The target is the FlgD/Vpr Ig-like domain-containing protein from Bacteria division TA06.

Target sequence: MLLTPKTYFLGQNKPNPFQMTTSISYALPHGSRVTLGVYNIVGQLVRTVVDEWQPANVYSVAWDGRDEHGREVASGVYIYRLETEDFTATRKMVTLK

Starting antibody Fv, numbered sequentially along each chain: VH: EVQLQQSGPVLVKPGASVKISCKASGYDVENYLIHWVRQSNGKSLEWIGRIALIDGKASYKHNFKDKASLTVDKSSSTAYMELHSLTSEDSAVYYCARLADGYWGQGTTLTVSS VL: QAVVTQESALTTSPGETVTLTCRSSTGAVTEYNNANWVQEKPDHLFTGLIAGDFRRAPGVPARFSGSLIGDKAALTITGAQTEDEAIYFCALRYDFVSVFGGGTKLTVL

Every structure and binding outcome here is a prediction from a modeled interface, not a measurement.

Heavy-chain Asn31Lys + Leu33Phe modifies the starting design, and its predicted affinity for the target falls. Both positions lie in CDR-H1. In the parent, Asn31 rests against target Phe87 and hydrogen-bonds to the backbone of target Thr88, while Leu33 sits against target Asp86. The candidate has no reliable pose, so its contacts are unknown. Larger side chains may crowd this stretch, but neither replacement can be singled out.

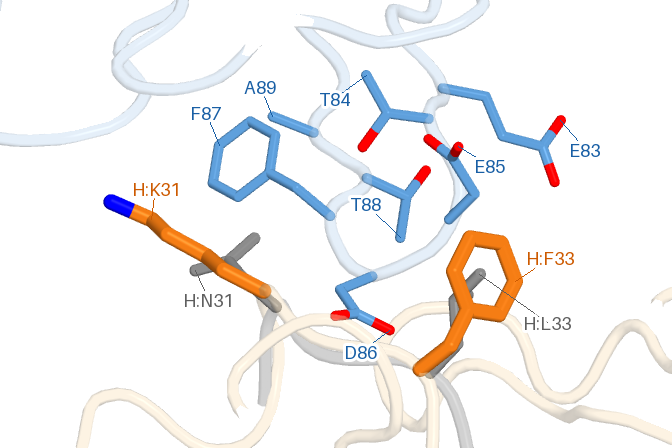
Heavy-chain Asn31Lys + Leu33Phe beside target Glu83 through Ala89, with old side chains in gray, new ones in orange and target residues in blue. These views use one predicted model apiece and draw its polar contacts as dashes; a bond that most other predictions lack is treated as absent in the text.

Modeling suggests that, upon light-chain Phe96Leu, the binder loses affinity for the target. In the parent, this CDR-L3 phenylalanine only grazes target Thr35, and the leucine candidate cannot be placed with confidence. So faint a contact does not explain the loss. The starting design remains the parent.

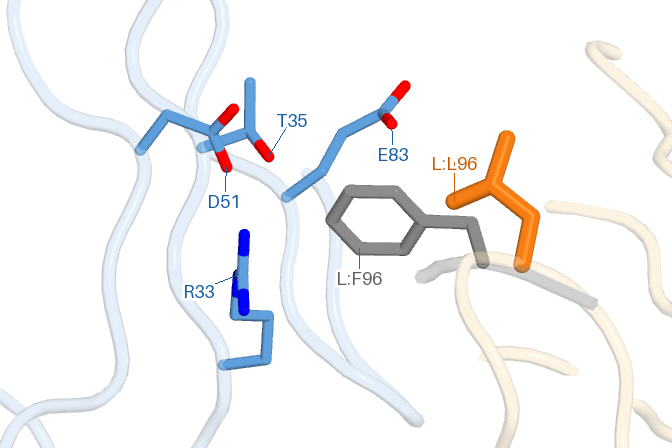
Light-chain Phe96Leu with target Arg33, Thr35, Asp51 and Glu83.

Computationally, the binder carrying light-chain Tyr32Phe + Asp95Ile binds less well than the parent. Tyr32 in CDR-L1 lies against target Trp53, and Asp95 in CDR-L3 forms a salt bridge with target Arg33. Phenylalanine keeps the ring but drops the hydroxyl, and isoleucine offers the arginine no charge. Either loss of polarity could matter, but the pose is uncertain and the effects cannot be separated.

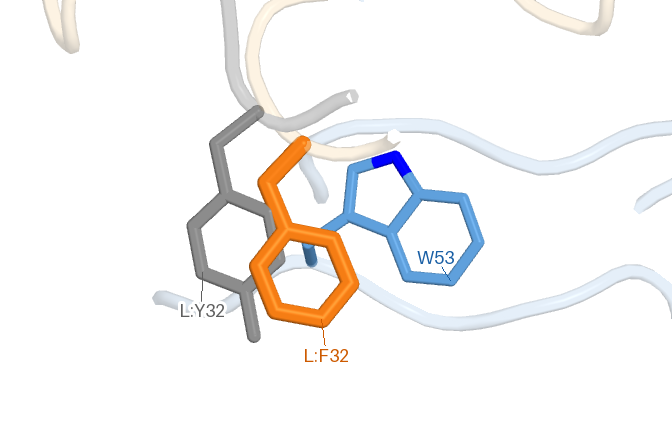
Light-chain Tyr32Phe with target Trp53.

Heavy-chain Ala100Ser + light-chain Asn36Gln strengthens predicted binding to the target. In CDR-H3, Ala100 merely touches target Asp86, whereas Ser100 hydrogen-bonds to it. In CDR-L1, Asn36 brushes target Glu85, and Gln36 has no steady contact. Nearby, heavy-chain His35 gains a hydrogen bond to the backbone of target Glu85 and heavy-chain Leu33 meets target Phe87, while light-chain Asn34 loses its packing with Glu85. A small hydrogen-bond donor plausibly suits this acidic loop, though the credit belongs to the pair. This candidate becomes the parent.

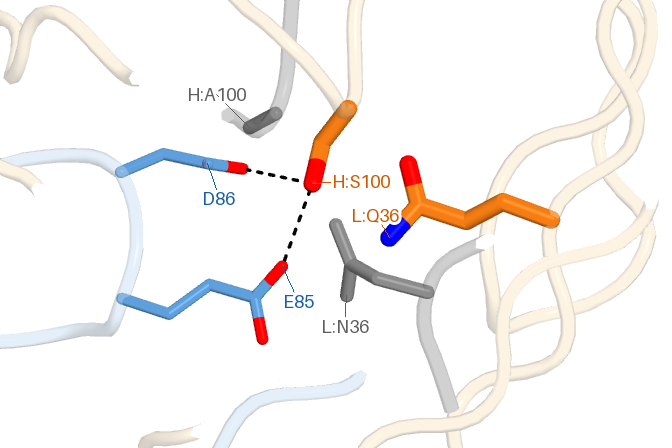
Heavy-chain Ala100Ser + light-chain Asn36Gln with target Glu85 and Asp86.

In this model, heavy-chain His35Asp + light-chain Asn34Gly appears to leave the binder far worse at binding the target. In the parent, His35 of CDR-H1 hydrogen-bonds to the backbone of target Glu85, and Asn34 of CDR-L1 lightly touches target Gly31, Trp53 and Glu85. Aspartate would bring negative charge toward an already acidic loop, and glycine removes a side chain and may loosen CDR-L1. With no dependable pose, both explanations remain inferences.

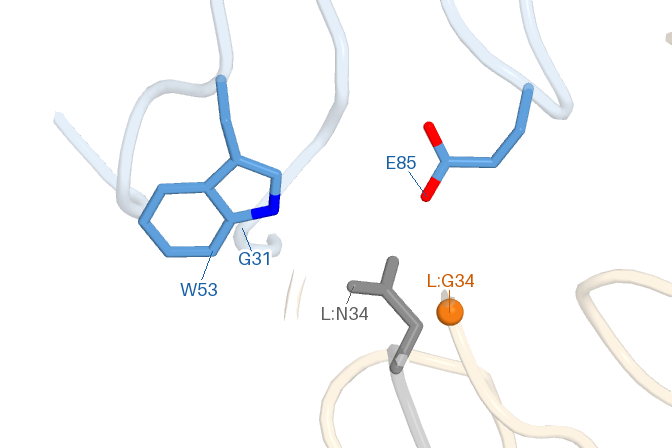
Light-chain Asn34Gly with target Gly31, Trp53 and Glu85.

With heavy-chain Asn31Leu + light-chain Arg55Tyr, the binder's computed affinity falls sharply. Leucine has no side-chain amide with which to reproduce the bond from Asn31 to the backbone of target Thr88. Arg55 in CDR-L2 lies against target His30 and hydrogen-bonds to it, which a stiff, neutral tyrosine may be unable to match. The candidate's pose is unresolved, and either replacement could be responsible.

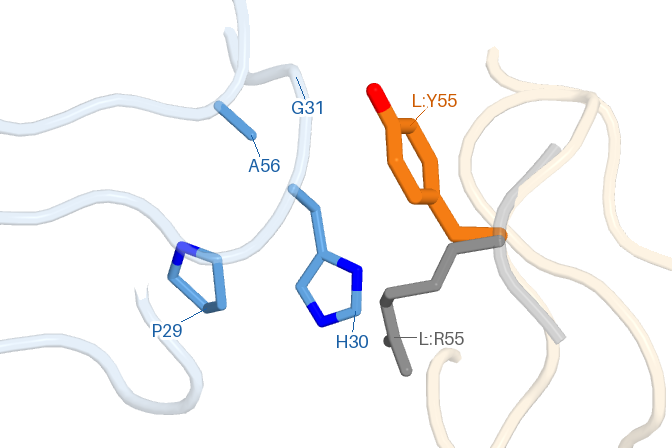
Light-chain Arg55Tyr, laid onto the parent's pose, with target Pro29, His30, Gly31 and Ala56.

Modeling suggests that, upon heavy-chain Asn31Thr + Ser100Ala, the binder loses a great deal of affinity. Alanine gives up the hydroxyl that bonds to target Asp86, and threonine is shorter than the asparagine that reaches the backbone of target Thr88. No trustworthy pose emerges. Disturbing polar contacts on both sides of target Phe87 may be what costs so much, and the parent stays as it is.

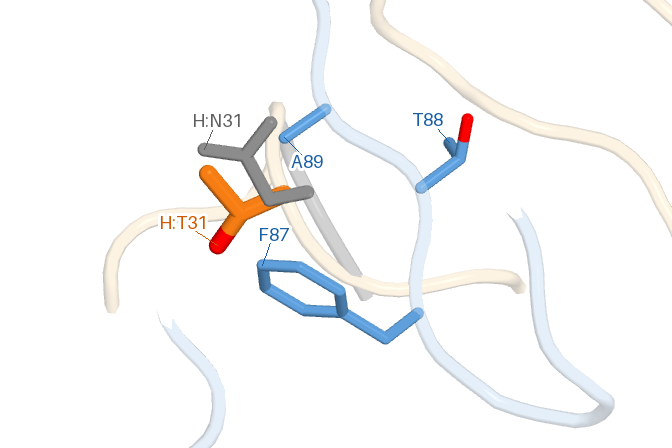
Heavy-chain Asn31Thr with target Phe87, Thr88 and Ala89.

Computationally, the binder carrying light-chain Tyr32Lys compares favorably with the parent. Lysine lies against target Trp53 just as tyrosine does, so this contact needs no aromatic ring on the binder's side. Elsewhere, heavy-chain Ser100 settles closer against target Asp86, while heavy-chain Leu33 loses target Phe87 and heavy-chain Lys57 loses a salt bridge with target Glu83. A positive charge near a tryptophan ring can be attractive, but the contacts alone do not establish the reason for the gain. Lys32 is carried forward.

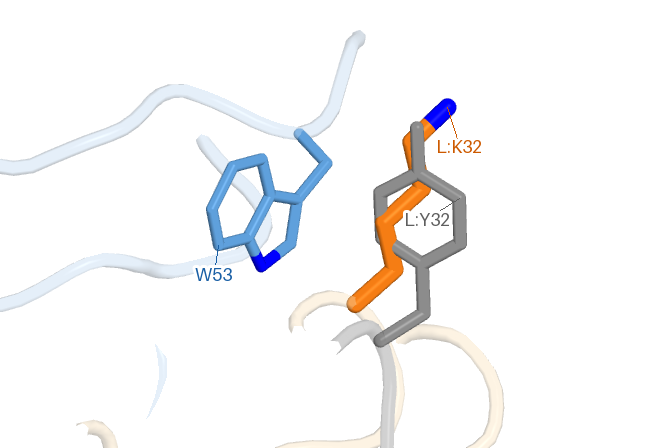
Light-chain Tyr32Lys with target Trp53.

Heavy-chain Leu33Asn greatly strengthens predicted binding. Leucine offers only nonpolar contact with target Asp86 and Thr88. Asparagine is similar in size, but it hydrogen-bonds to the backbone of target Thr84 and Glu85 and to Thr88. It also nestles against target Asp86 and Phe87, and its own backbone bonds to that of Asp86.

Around it, heavy-chain His35 and Arg50 close in on target Glu85 and heavy-chain Ile54 meets target Thr88, although heavy-chain Ser100 loses its packing with Asp86. The likely lesson is that this target loop presents polar backbone groups that an amide can satisfy and a hydrocarbon cannot. This candidate becomes the parent.

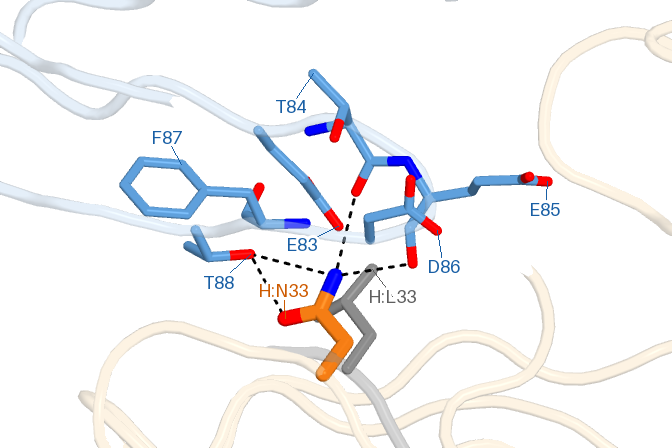
Heavy-chain Leu33Asn with target Glu83 through Thr88.

In this model, light-chain Gln36Asn appears to leave the binder no better or worse at binding. In the current parent, Gln36 hydrogen-bonds to target Glu85, and the shorter asparagine makes no lasting contact. That bond seems dispensable, perhaps because other binder residues also engage Glu85. The parent keeps Gln36.

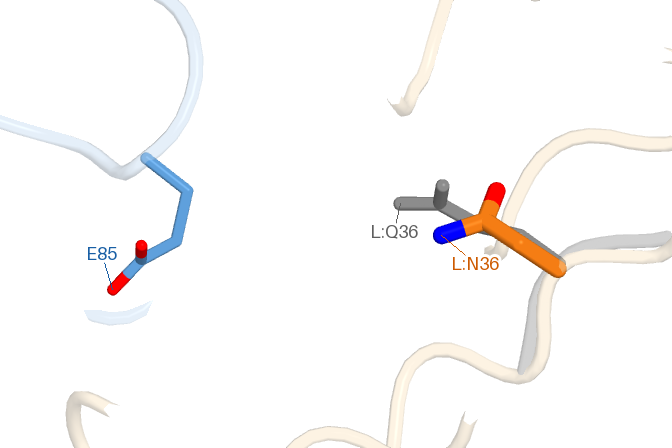
Light-chain Gln36Asn with target Glu85.

Light-chain Glu31Asp modifies CDR-L1, and predicted affinity holds steady. Both side chains lie against target Trp53 and carry the same charge, so the extra methylene of glutamate appears to matter little. The parent is unchanged.

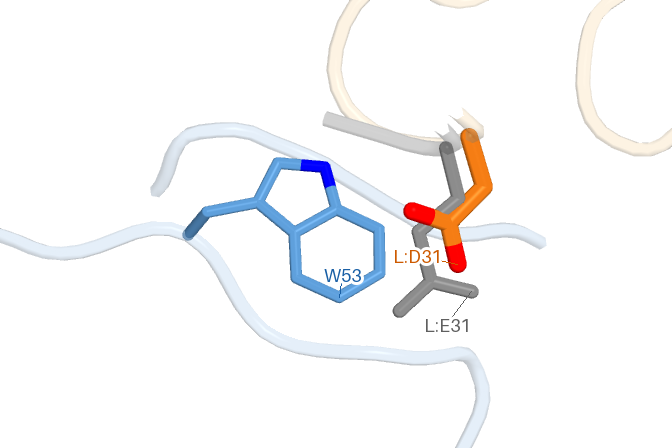
Light-chain Glu31Asp with target Trp53.

Modeling suggests that, upon heavy-chain Lys57Arg + Ser100Thr, the binder retains about the same affinity. Lys57 in CDR-H2 lies against target Arg81 despite their like charges. Arginine keeps that arrangement, adding contact with target Tyr39 and a hydrogen bond to the backbone of target Gly43. Ser100 bonds to target Glu85 and Asp86, whereas threonine bonds to Asp86 and presses against it but lets go of Glu85. The effects may offset each other or may each be small, and neither replacement is kept.

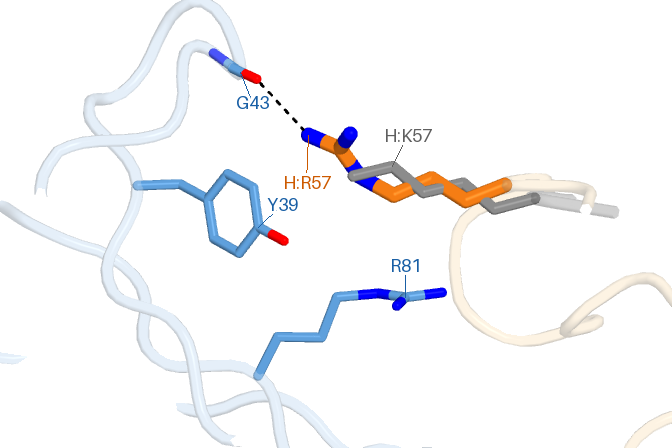
Heavy-chain Lys57Arg with target Tyr39, Gly43 and Arg81.

Computationally, the binder carrying light-chain Phe96Ile binds comparably to the parent. Phe96 now rests against target Arg33, and isoleucine has no consistent contact, so the ring appears to add little here. The contacts do not explain why leucine fares worse, although that replacement belongs to a different parent. Phe96 stays.

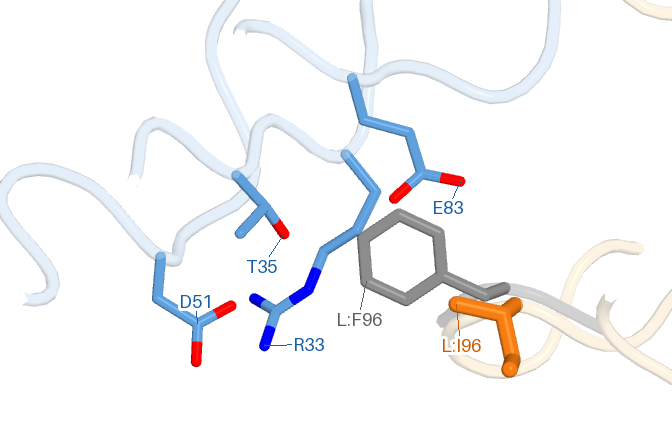
Light-chain Phe96Ile with target Arg33, Thr35, Asp51 and Glu83.

Heavy-chain Asn31Thr, on its own, weakens predicted binding. Threonine preserves the contact with target Phe87 and the backbone-to-backbone bond with target Thr88, but loses the side-chain bond to the Thr88 backbone. Heavy-chain Tyr32 also slips away from Phe87, while light-chain Phe96 picks up target Glu83 and Thr84. The asparagine amide probably has the reach and geometry this site needs, which fits the losses in every candidate that replaces it.

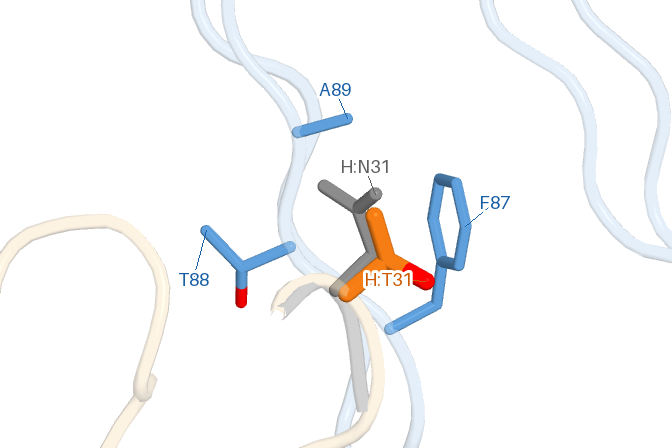
Heavy-chain Asn31Thr with target Phe87, Thr88 and Ala89.

In this model, light-chain Asp95Trp appears to leave binding much as it is. The salt bridge with target Arg33 gives way to a large ring lying against target Arg33 and Asp51, and light-chain Phe96 loses its own contact with Arg33. Broad packing may compensate for the missing charge pair, so the salt bridge is not essential in this parent. Asp95 is retained.

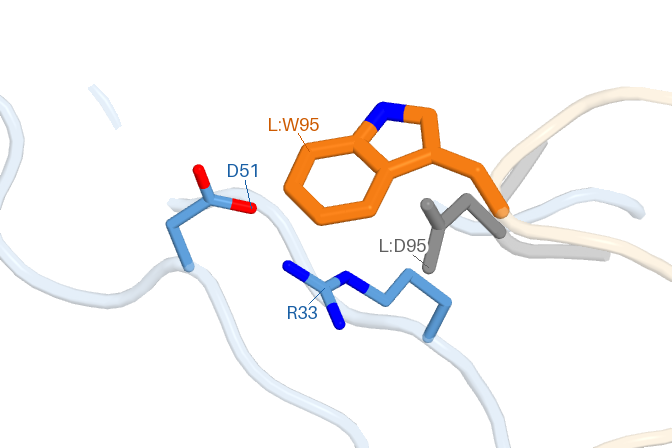
Light-chain Asp95Trp with target Arg33 and Asp51.

Heavy-chain Ser59Asn modifies CDR-H2, and computed affinity stays level. Serine and asparagine both only skim target Glu83. Exchanging small polar groups at the rim of the interface apparently changes little, and the parent stands.

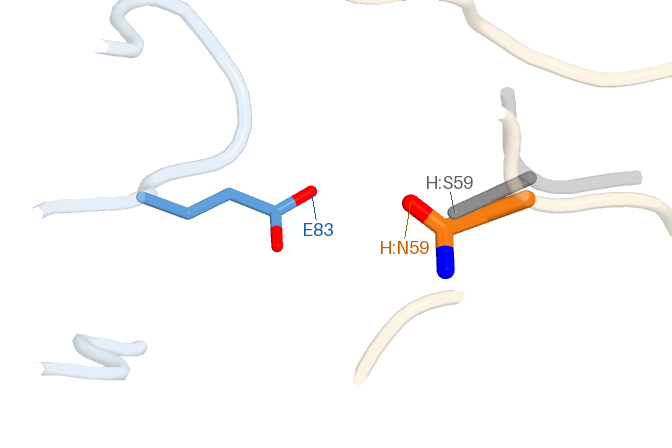
Heavy-chain Ser59Asn with target Glu83.

Modeling suggests that, upon heavy-chain Asp55Asn, the binder loses affinity. Asp55 in CDR-H2 forms a salt bridge with target Arg81, while the neutral asparagine only brushes target Arg81 and Thr88. Heavy-chain Lys57 leaves Arg81 and takes over the salt bridge with target Glu83 from heavy-chain Arg50. Light-chain Arg55 gains a hydrogen bond to the backbone of target Pro29, and light-chain Arg93 pairs with target Asp86, but these gains evidently fall short. Because aspartate and asparagine are so alike in shape, the negative charge is probably what matters.

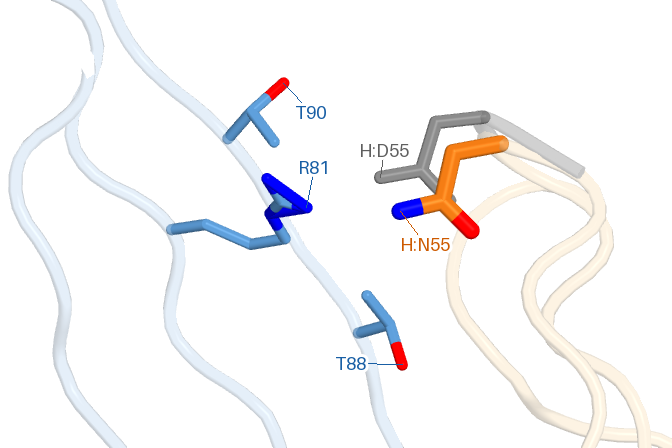
Heavy-chain Asp55Asn with target Arg81, Thr88 and Thr90.

The best design overall carries heavy-chain Leu33Asn + Ala100Ser and light-chain Tyr32Lys + Asn36Gln. It is predicted to bind far better than the starting design, with a confidently modeled interface.

Final sequence: VH: EVQLQQSGPVLVKPGASVKISCKASGYDVENYNIHWVRQSNGKSLEWIGRIALIDGKASYKHNFKDKASLTVDKSSSTAYMELHSLTSEDSAVYYCARLSDGYWGQGTTLTVSS VL: QAVVTQESALTTSPGETVTLTCRSSTGAVTEKNNAQWVQEKPDHLFTGLIAGDFRRAPGVPARFSGSLIGDKAALTITGAQTEDEAIYFCALRYDFVSVFGGGTKLTVL

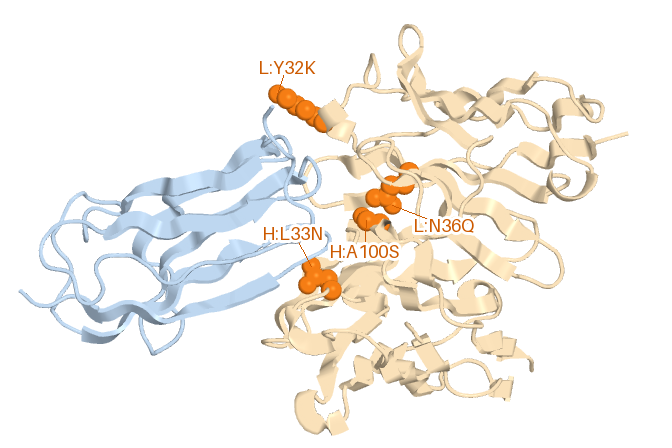
The whole final complex, with the target in pale blue, the binder in pale orange and the side chains that differ from the start as orange spheres.

The predictions favor a binder that meets target Thr84 through Thr88 with compact hydrogen-bonding side chains. Heavy-chain Asn33 gives the clearest gain, and heavy-chain Asn31 secures the backbone of target Thr88. Heavy-chain His35 and a small hydroxyl at heavy-chain position 100 add bonds to target Glu85 and Asp86. Charge pairs flank them: heavy-chain Asp55 with target Arg81, heavy-chain Arg50 with target Glu83, and light-chain Arg93 with target Glu85. On the neighboring surface, the predictions prefer lysine to tyrosine at light-chain position 32 against target Trp53, while light-chain Asp53 and Arg55 meet target His30.

There appears to be more freedom at light-chain positions 31 and 36 and heavy-chain position 59, which accept similar polar residues, and at light-chain position 95, where aspartate or tryptophan can face target Arg33. The predictions disfavor replacing heavy-chain Asn31, neutralizing heavy-chain Asp55, or putting a hydrophobic side chain at heavy-chain position 33. On the weaker evidence of paired replacements, they also caution against an acid at heavy-chain position 35 and against giving up light-chain Asn34 or Arg55.